Side-chain replacements in a nanobody against a bacterial YqcC family protein

The target is a small bacterial protein of the YqcC family. Its site combines helices with neighboring loops and presents aromatic, aliphatic and polar side chains. The binder is a nanobody, a single antibody domain with three binding loops, CDR1 to CDR3, on a supporting framework.

Target sequence: MTTRNPREQLEMIETELRHLGLLAGPIQPAEIVSSAFGMAAMSFEQWLVKVFLPRAYEASYKNQWPPQSQVGIAAIRNFDGQDEYASLVTLLCEFDQIAEAYSRQYATT

Starting nanobody: EVQLQASGGGFVQPGGSLRLSCAASGYTSDIFAIGWFRQAPGKEREFVSAISTIWPIETYYADSVKGRFTISRDNSKNTVYLQMNSLRAEDTATYYCAPLYLTSGGFRPDESDYWGQGTQVTVSS

A model of the two together, with the target as the first chain:
């Protein structure tokens, strides 16, 4: 059971991505893909670093959370059978739960 | 498994507008995005636009259509729309929508399911 807020959870996810060697240096702005070739070249790991993480940090500063988040489900599928990613998968599944809970808290009245 | 049906094509003069629809059935949570592709006779199929189905919701556009086309999604109807404005003769093609899966090799169309008949867009003076 986690009591972390979404930004704290993202910081743990960032730390694990760096530990796994998937992220180095400062987080860059979210990458915009403009072609089918660019889309075909982006792995799930690259998407986490180049799209998900920067957009999720942006959302954390605006308190604008989705009513549904499925990055944990995607991670389970993409890392199935790969024990070295187990901690990352857990963190992403927890993020889904935290973000959805915060979405209800910050929903527009 | 997922079935996508494109519709809304037609004949239009340059500078005109059309709105394409992509209705989904059999939708599963493993689809990462829905994309629009087009193919003119004698040319390779090319990417037009995509919208993700998981958060964060992002839109993607080929350079040739940025500023003219807008992709959107209505979750209550399982439908993705492509609003095409300022149409040009080079936009003439059959337009297809397809599910996109994010794998270790990147975003990939559904290889096991052809994208159906598509919808014809013809832009001619």
């Amino acid at each position: 059971m986690t009591t972390r807020n979404p930004r704290e959870q993202l910081e743990m996810i960032e730390t694990e991505l760096r530990h796994l060697g998937l992220l180095a240096g400062p987080i860059q702005p979210a990458e915009i893909v403009s072609s089918a070739f660019g889309m075909a070249a982006m792995s799930f790991e690259q998407w986490l670093v180049k799209v998900f993480l920067p957009r999720a940090y942006e959302a954390s500063y605006k308190n604008q959370w989705p009513p549904q988040s499925q990055v944990g489900i995607a991670a389970i599928r993409n890392f199935d059978g790969q024990d070295e990613y187990a901690s990352l998968v857990t963190l992403l599944c927890e993020f889904d739960q935290i973000a959805e809970a915060y979405s209800r808290q910050y929903a527009t009245t | 498994e997922v079935q996508l049906q494109a519709s809304g094509g037609g004949f239009v003069q340059p500078g005109g507008s059309l709105r394409l629809s992509c209705a989904a059935s059999g939708y599963t949570s493993d689809i990462f995005a829905i994309g629009w592709f087009r193919q003119a006779p004698g040319k390779e199929r090319e990417f037009v636009s995509a919208i993700s189905t998981i958060w964060p919701i992002e839109t993607y556009y080929a350079d040739s259509v940025k500023g003219r086309f807008t992709i959107s999604r209505d979750n209550s109807k399982n439908t993705v729309y492509l609003q095409m404005n300022s149409l040009r003769a080079e936009d003439t093609a059959t337009y297809y929508c397809a599910p996109l899966y994010l794998t270790s090799g990147g975003f990939r169309p559904d290889e096991s399911d052809y994208w159906g008949q598509g919808t014809q867009v013809t832009v001619s003076s």

Residues are numbered sequentially along each chain, without an antibody numbering scheme. All structures and effects described here are computed, and none has been confirmed by experiment.

At the start, the nanobody's W55 lies among target F52, A56, A59, P66 and F95. Its F32, I54, P56 and L102 gather around target W47, while its F47, L100 and F107 meet target M39. Each trial makes replacements in the current lead, the best design so far, and is compared with it.

Trial 1 makes G105→I and G106→I in CDR3, where the two glycines brush the target stretch from M39 to S43. The variant underperforms in silico. It has no reliable modelled placement, so its contacts cannot be read. Adjacent branched side chains may crowd or stiffen this turn.

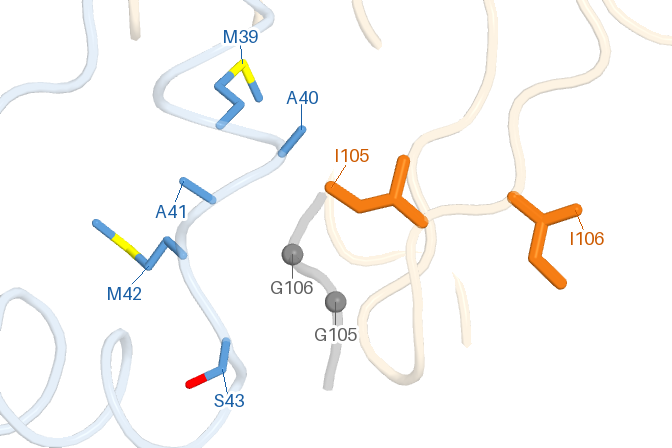
G105→I and G106→I, overlaid on the earlier design's pose near target M39 to S43, with old side chains gray, new ones orange and target residues blue. Here and below, any dashes link polar atoms that lie close in one sampled model; the discussion ignores those that don't recur across predictions.

Trial 2 tests L102→D, removing a CDR3 leucine that rests against target F44 and W47. The replacement is predicted to be neutral and is set aside. Aspartate only grazes target N78, and contact with target M39 passes from nanobody L100 to Y60. Leucine apparently contributes little here, or the rearrangement offsets its loss.

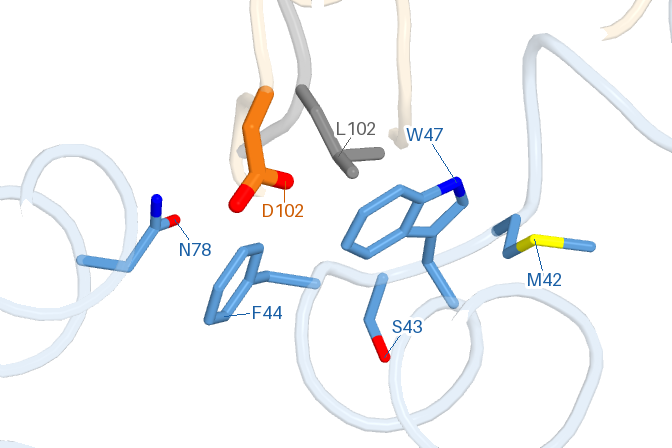
L102→D beside target F44, W47 and N78.

In trial 3, the same leucine against target F44 and W47 undergoes L102→F. This design outperforms the start in silico and becomes the current lead. Phenylalanine keeps both contacts and adds target S43, although nanobody D30 loosens from target R77 and L100 from target M39. A broad ring probably covers this aromatic patch more fully.

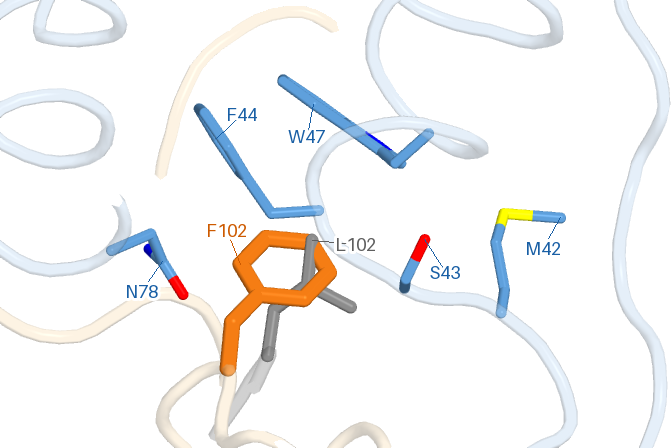
L102→F beside target S43, F44 and W47.

Trial 4 pairs S29→N, at a CDR1 position without lasting target contact, with F102→S, which removes the ring from target S43, F44 and W47. Predicted binding is about unchanged, and the lead stands. N29 makes a backbone hydrogen bond to target R77, S102 hydrogen-bonds to target N78, and nanobody F32, Y60 and F107 settle against target M39. These gains may compensate for the ring.

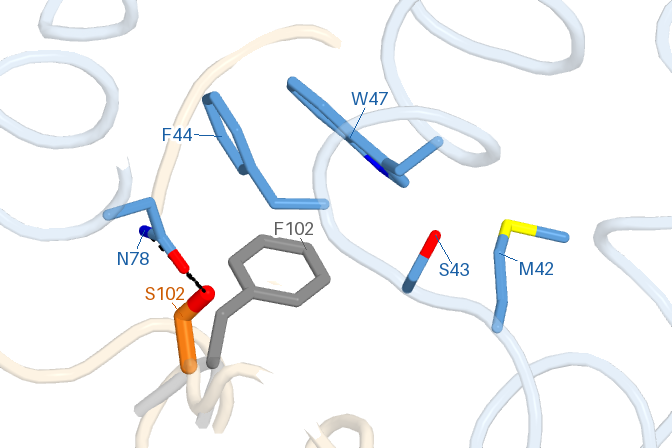
F102→S beside target F44, W47 and N78.

Trial 5 combines E58→Y and F102→Y. The CDR2 glutamate touches target V51 and forms a salt bridge with target R55, while the phenylalanine covers target S43, F44 and W47. The pair is predicted to impair binding severely. No dependable pose emerges. Losing the charge pair is a plausible cause, but the added hydroxyl at 102 could share the blame.

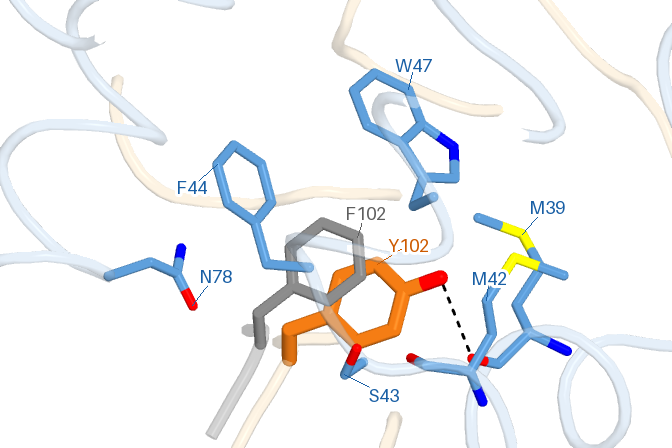
F102→Y near target S43, F44 and W47.

Trial 6 introduces F102→N at that same aromatic patch, along with G105→Y at a glycine whose backbone hydrogen-bonds to that of target A40 in the current lead. Together they are predicted to be deleterious. N102 merely skims the patch, and Y105 finds no stable partner. Either the lost packing or the lost hydrogen bond could be responsible.

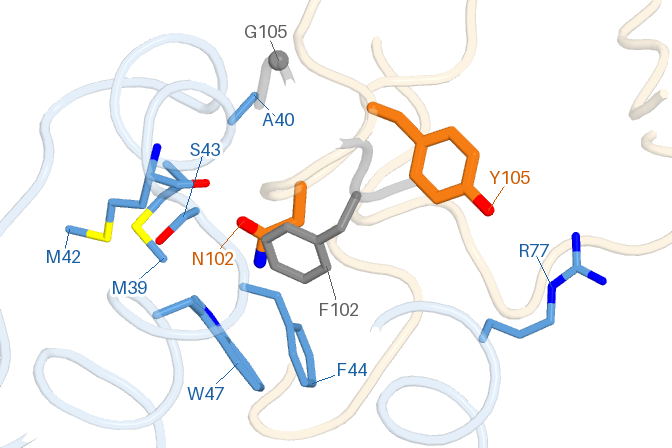
F102→N and G105→Y near target A40, F44 and W47.

Trial 7 changes only the glycine bonded to target A40, with G105→N. The variant performs on a par with the current lead in silico and is not kept. Asparagine retains just a faint contact with target A40, suggesting that neither glycine nor its hydrogen bond is essential here.

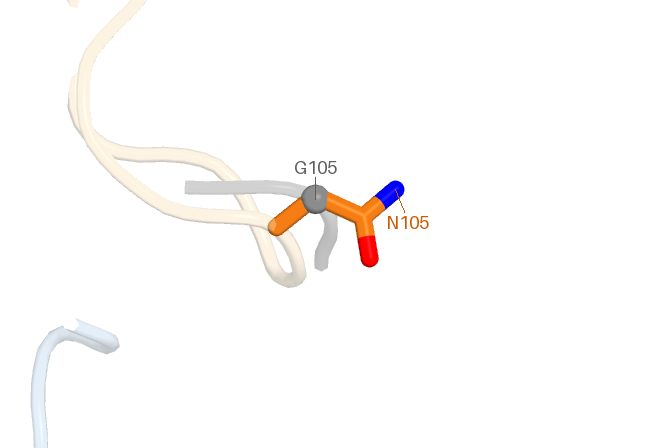
G105→N, with no target residue near enough to be drawn.

Trial 8 brings together D30→W, at a CDR1 aspartate grazing target R77, and F102→M, at the ring on target S43, F44 and W47. The model predicts impaired binding. W30 leans against target R77, but M102 only brushes target M42 and S43, and the nanobody changes position. The new contact may not repay the lost aromatic packing.

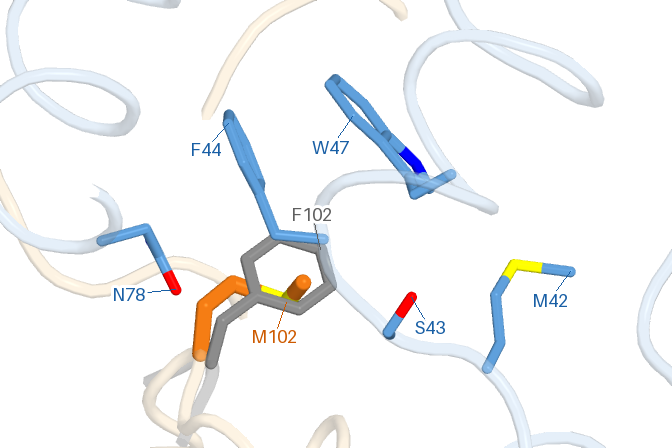
F102→M near target M42, S43, F44 and W47.

Trial 9 makes G106→R and F107→M in CDR3. In the current lead, the glycine lightly touches target M39 and M42, and the phenylalanine rests on target F37. The combination is predicted to be neutral, leaving the lead in place. R106 now meets target A40, while M107 and nanobody Y60 meet target M39. This part of the loop seems able to accommodate long, flexible side chains.

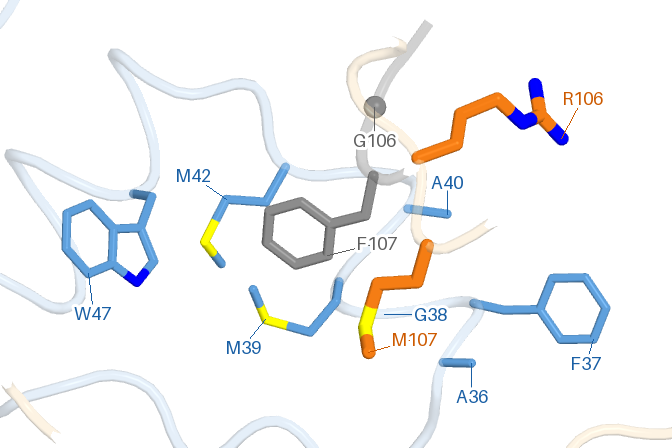
G106→R and F107→M near target F37, M39 and A40.

In trial 10, T59→S shortens a CDR2 residue that grazes target I32, and F102→Y adds a hydroxyl to the ring on target S43, F44 and W47. The result underperforms in silico. S59 loses its light contact, while tyrosine keeps all of phenylalanine's partners, so the contacts explain little. Both designs containing Y102 fare worse, hinting at a cost for the hydroxyl, though neither isolates it.

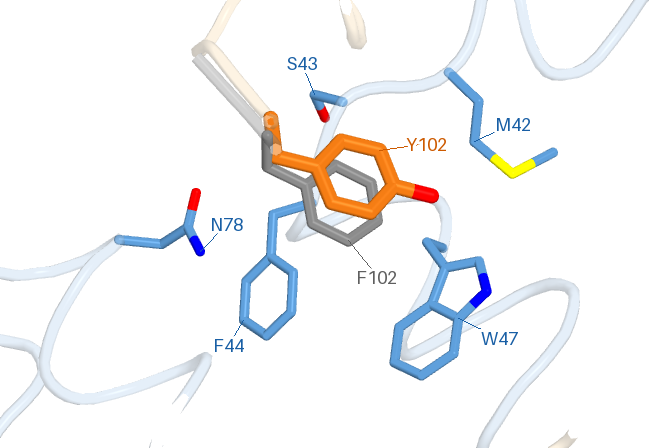
F102→Y beside target S43, F44 and W47.

Trial 11 couples D30→E, at the edge of target R77, with W55→M in CDR2. The tryptophan nestles among target F52, A56, A59, W65, P66 and F95. A large loss of binding is predicted, and the model cannot place the nanobody with confidence. The tryptophan is the likelier cause, since slender methionine would fill less of this hydrophobic pocket.

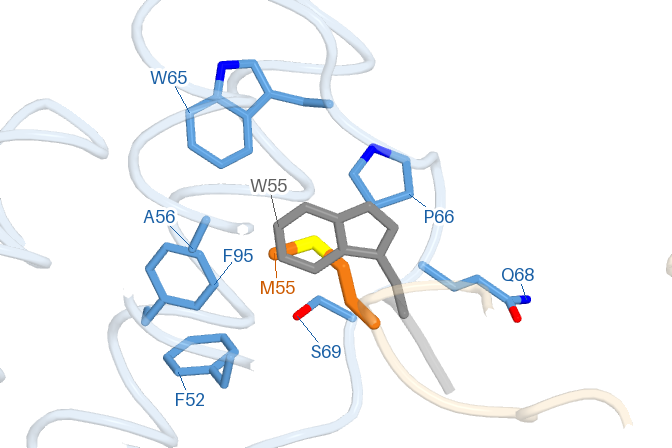
W55→M among target F52, A56, W65, P66 and F95.

Trial 12 applies F32→P to a CDR1 ring lying against target W47. This replacement is predicted to be deleterious. Proline only grazes target R77, and nanobody F102 loses target S43, although D30 gains packing and a backbone hydrogen bond with target R77. The ring's contact probably matters, and proline may also distort the loop.

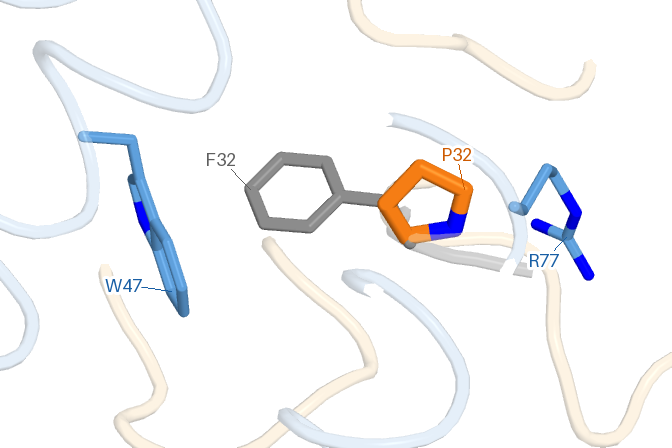
F32→P near target W47 and R77.

Trial 13 tests A50→I, enlarging a CDR2 alanine that touches target F37. It neither improves nor impairs predicted binding appreciably and is set aside. The nanobody sits differently, and isoleucine has no consistent target partner, so its extra surface appears to go unused.

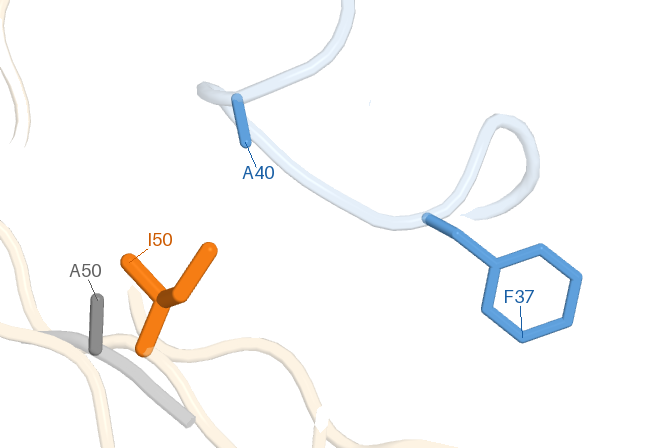
A50→I near target F37 and A40.

Trial 14 makes I54→L at a CDR2 residue resting on target W47. The effect is predicted to be neutral, and the lead is retained. Leucine preserves the contact despite some repositioning of the nanobody, suggesting that either aliphatic shape can serve.

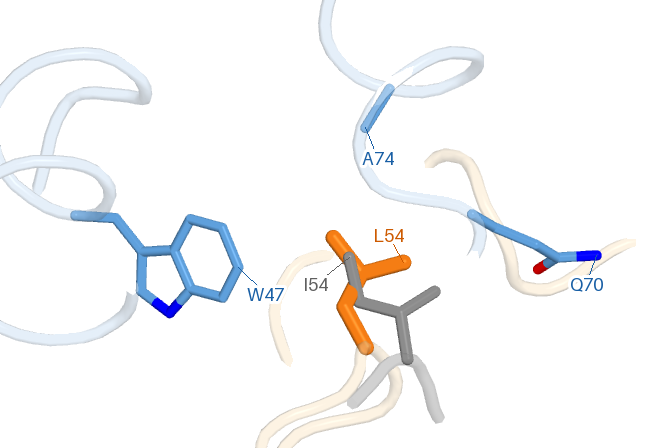
I54→L near target W47, Q70 and A74.

Trial 15 combines D30→I, at the aspartate brushing target R77, with T53→M, at a CDR2 threonine lacking a regular target contact. The pair is predicted to improve binding, and both replacements enter the current lead. I30 lies against target Q70 and I73 and makes a backbone hydrogen bond to target R77. M53 skims target Q70, and nanobody F102 adds target M42. The new packing around I30 looks the likelier source, but neither replacement is tested alone.

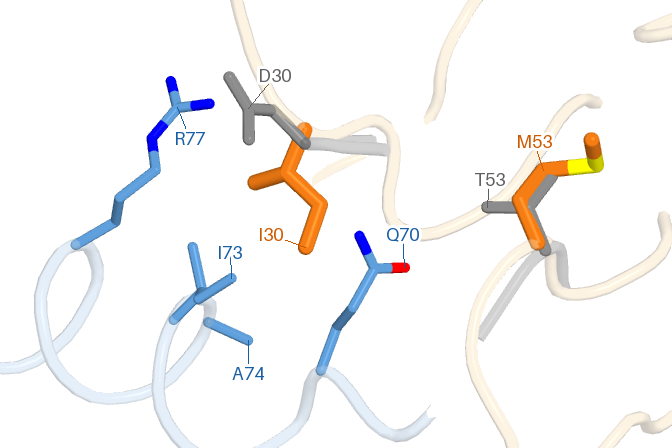
D30→I and T53→M near target Q70, I73 and R77.

Trial 16 makes W55→Y in the pocket lined by target F52, A56, A59, P66 and F95, plus F107→T at a residue now grazing target A40 and M42. The variant underperforms by a wide margin in silico. Y55 reaches target S69 but loses target A56 and A59, and T107 makes only faint contacts. Nanobody I30 also loses target Q70 and its bond to target R77, and F102 loses target M42. The smaller ring may leave the pocket underfilled, though T107 could contribute.

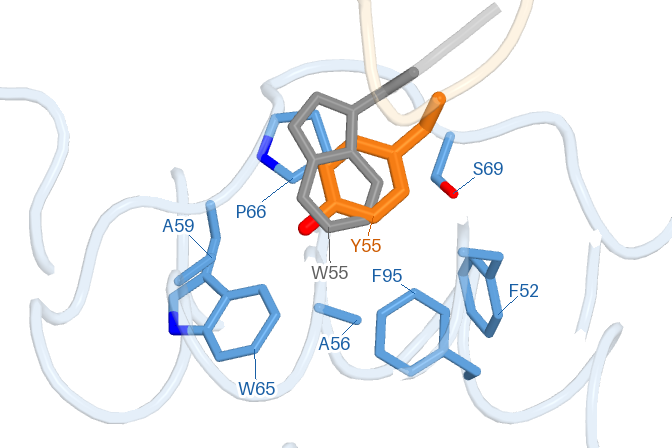
W55→Y among target F52, A56, A59, P66 and F95.

Trial 17 joins S29→L, at a serine lightly touching target R77, with W55→M in that same pocket. These replacements are predicted to be strongly deleterious. No trustworthy pose is found. Each design lacking W55 suffers heavily with a different companion replacement, which points to the tryptophan as an anchor.

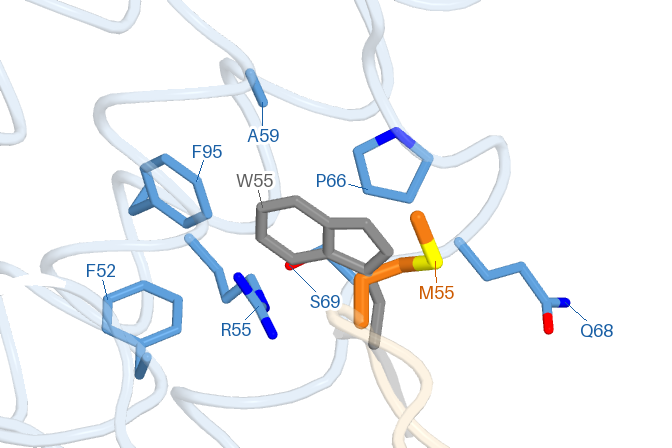
W55→M, overlaid on the earlier design's pose near target F52, A59, P66 and F95.

Trial 18 pairs A50→I with F107→L. In the current lead, the alanine has no persistent target contact and the phenylalanine only brushes target A40 and M42. The design outperforms the lead greatly in silico and takes its place. I50 rests against target A36 and M39, while L107 fits against target M39 and A40 and forms a backbone-to-backbone hydrogen bond with the latter. Nanobody F32, F47 and Y60 gain contacts with target M39, A40 and S35, respectively. Because A50→I was neutral on an earlier lead, its value may depend on L107 or on the intervening replacements, or leucine may supply most of the gain.

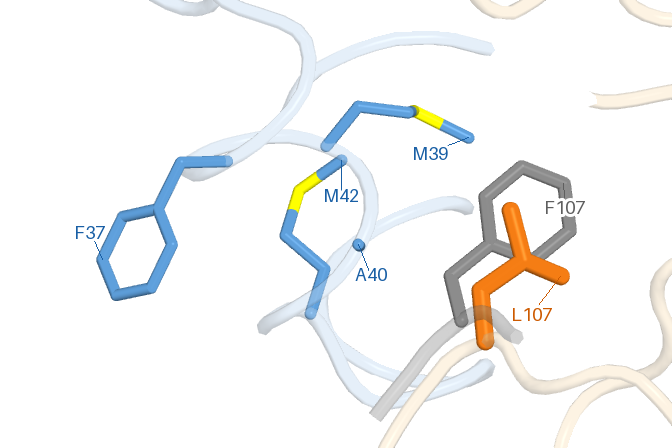
F107→L near target F37, M39, A40 and M42.

The best design overall carries D30→I, A50→I, T53→M, L102→F and F107→L. Its interface is modelled with confidence, and it is predicted to bind far better than the start.

Final nanobody: EVQLQASGGGFVQPGGSLRLSCAASGYTSIIFAIGWFRQAPGKEREFVSIISMIWPIETYYADSVKGRFTISRDNSKNTVYLQMNSLRAEDTATYYCAPLYFTSGGLRPDESDYWGQGTQVTVSS

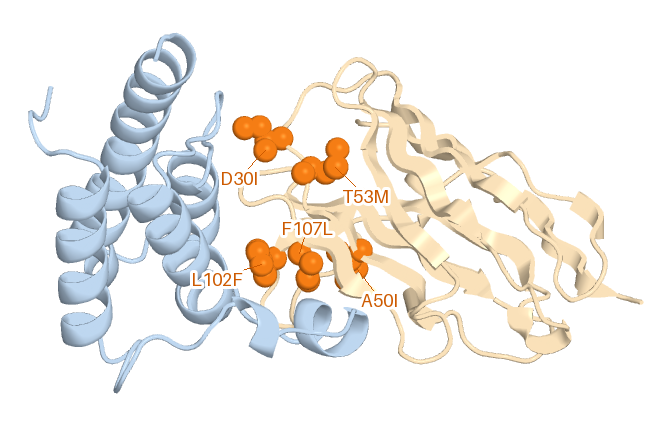
The whole final complex, with the target pale blue, the nanobody pale orange and side chains that differ from the start as orange spheres.

Against this target, the predictions favor tryptophan at nanobody position 55, filling the pocket of target F52, A56, A59, P66 and F95. Around target W47, they favor phenylalanine at nanobody positions 32 and 102, with isoleucine or leucine at 54. Nanobody P56 and the salt bridge from E58 to target R55 persist in the best design, though neither is probed alone. Aliphatic side chains appear to suit the flanks, with nanobody I30 against target Q70 and I73, and I50 and L107 around target A36, M39 and A40. The predictions discourage smaller residues at nanobody position 55 and proline at 32. On evidence from paired replacements only, they also discourage tyrosine at 58 or 102, asparagine or methionine at 102, and bulky hydrophobic residues at 105.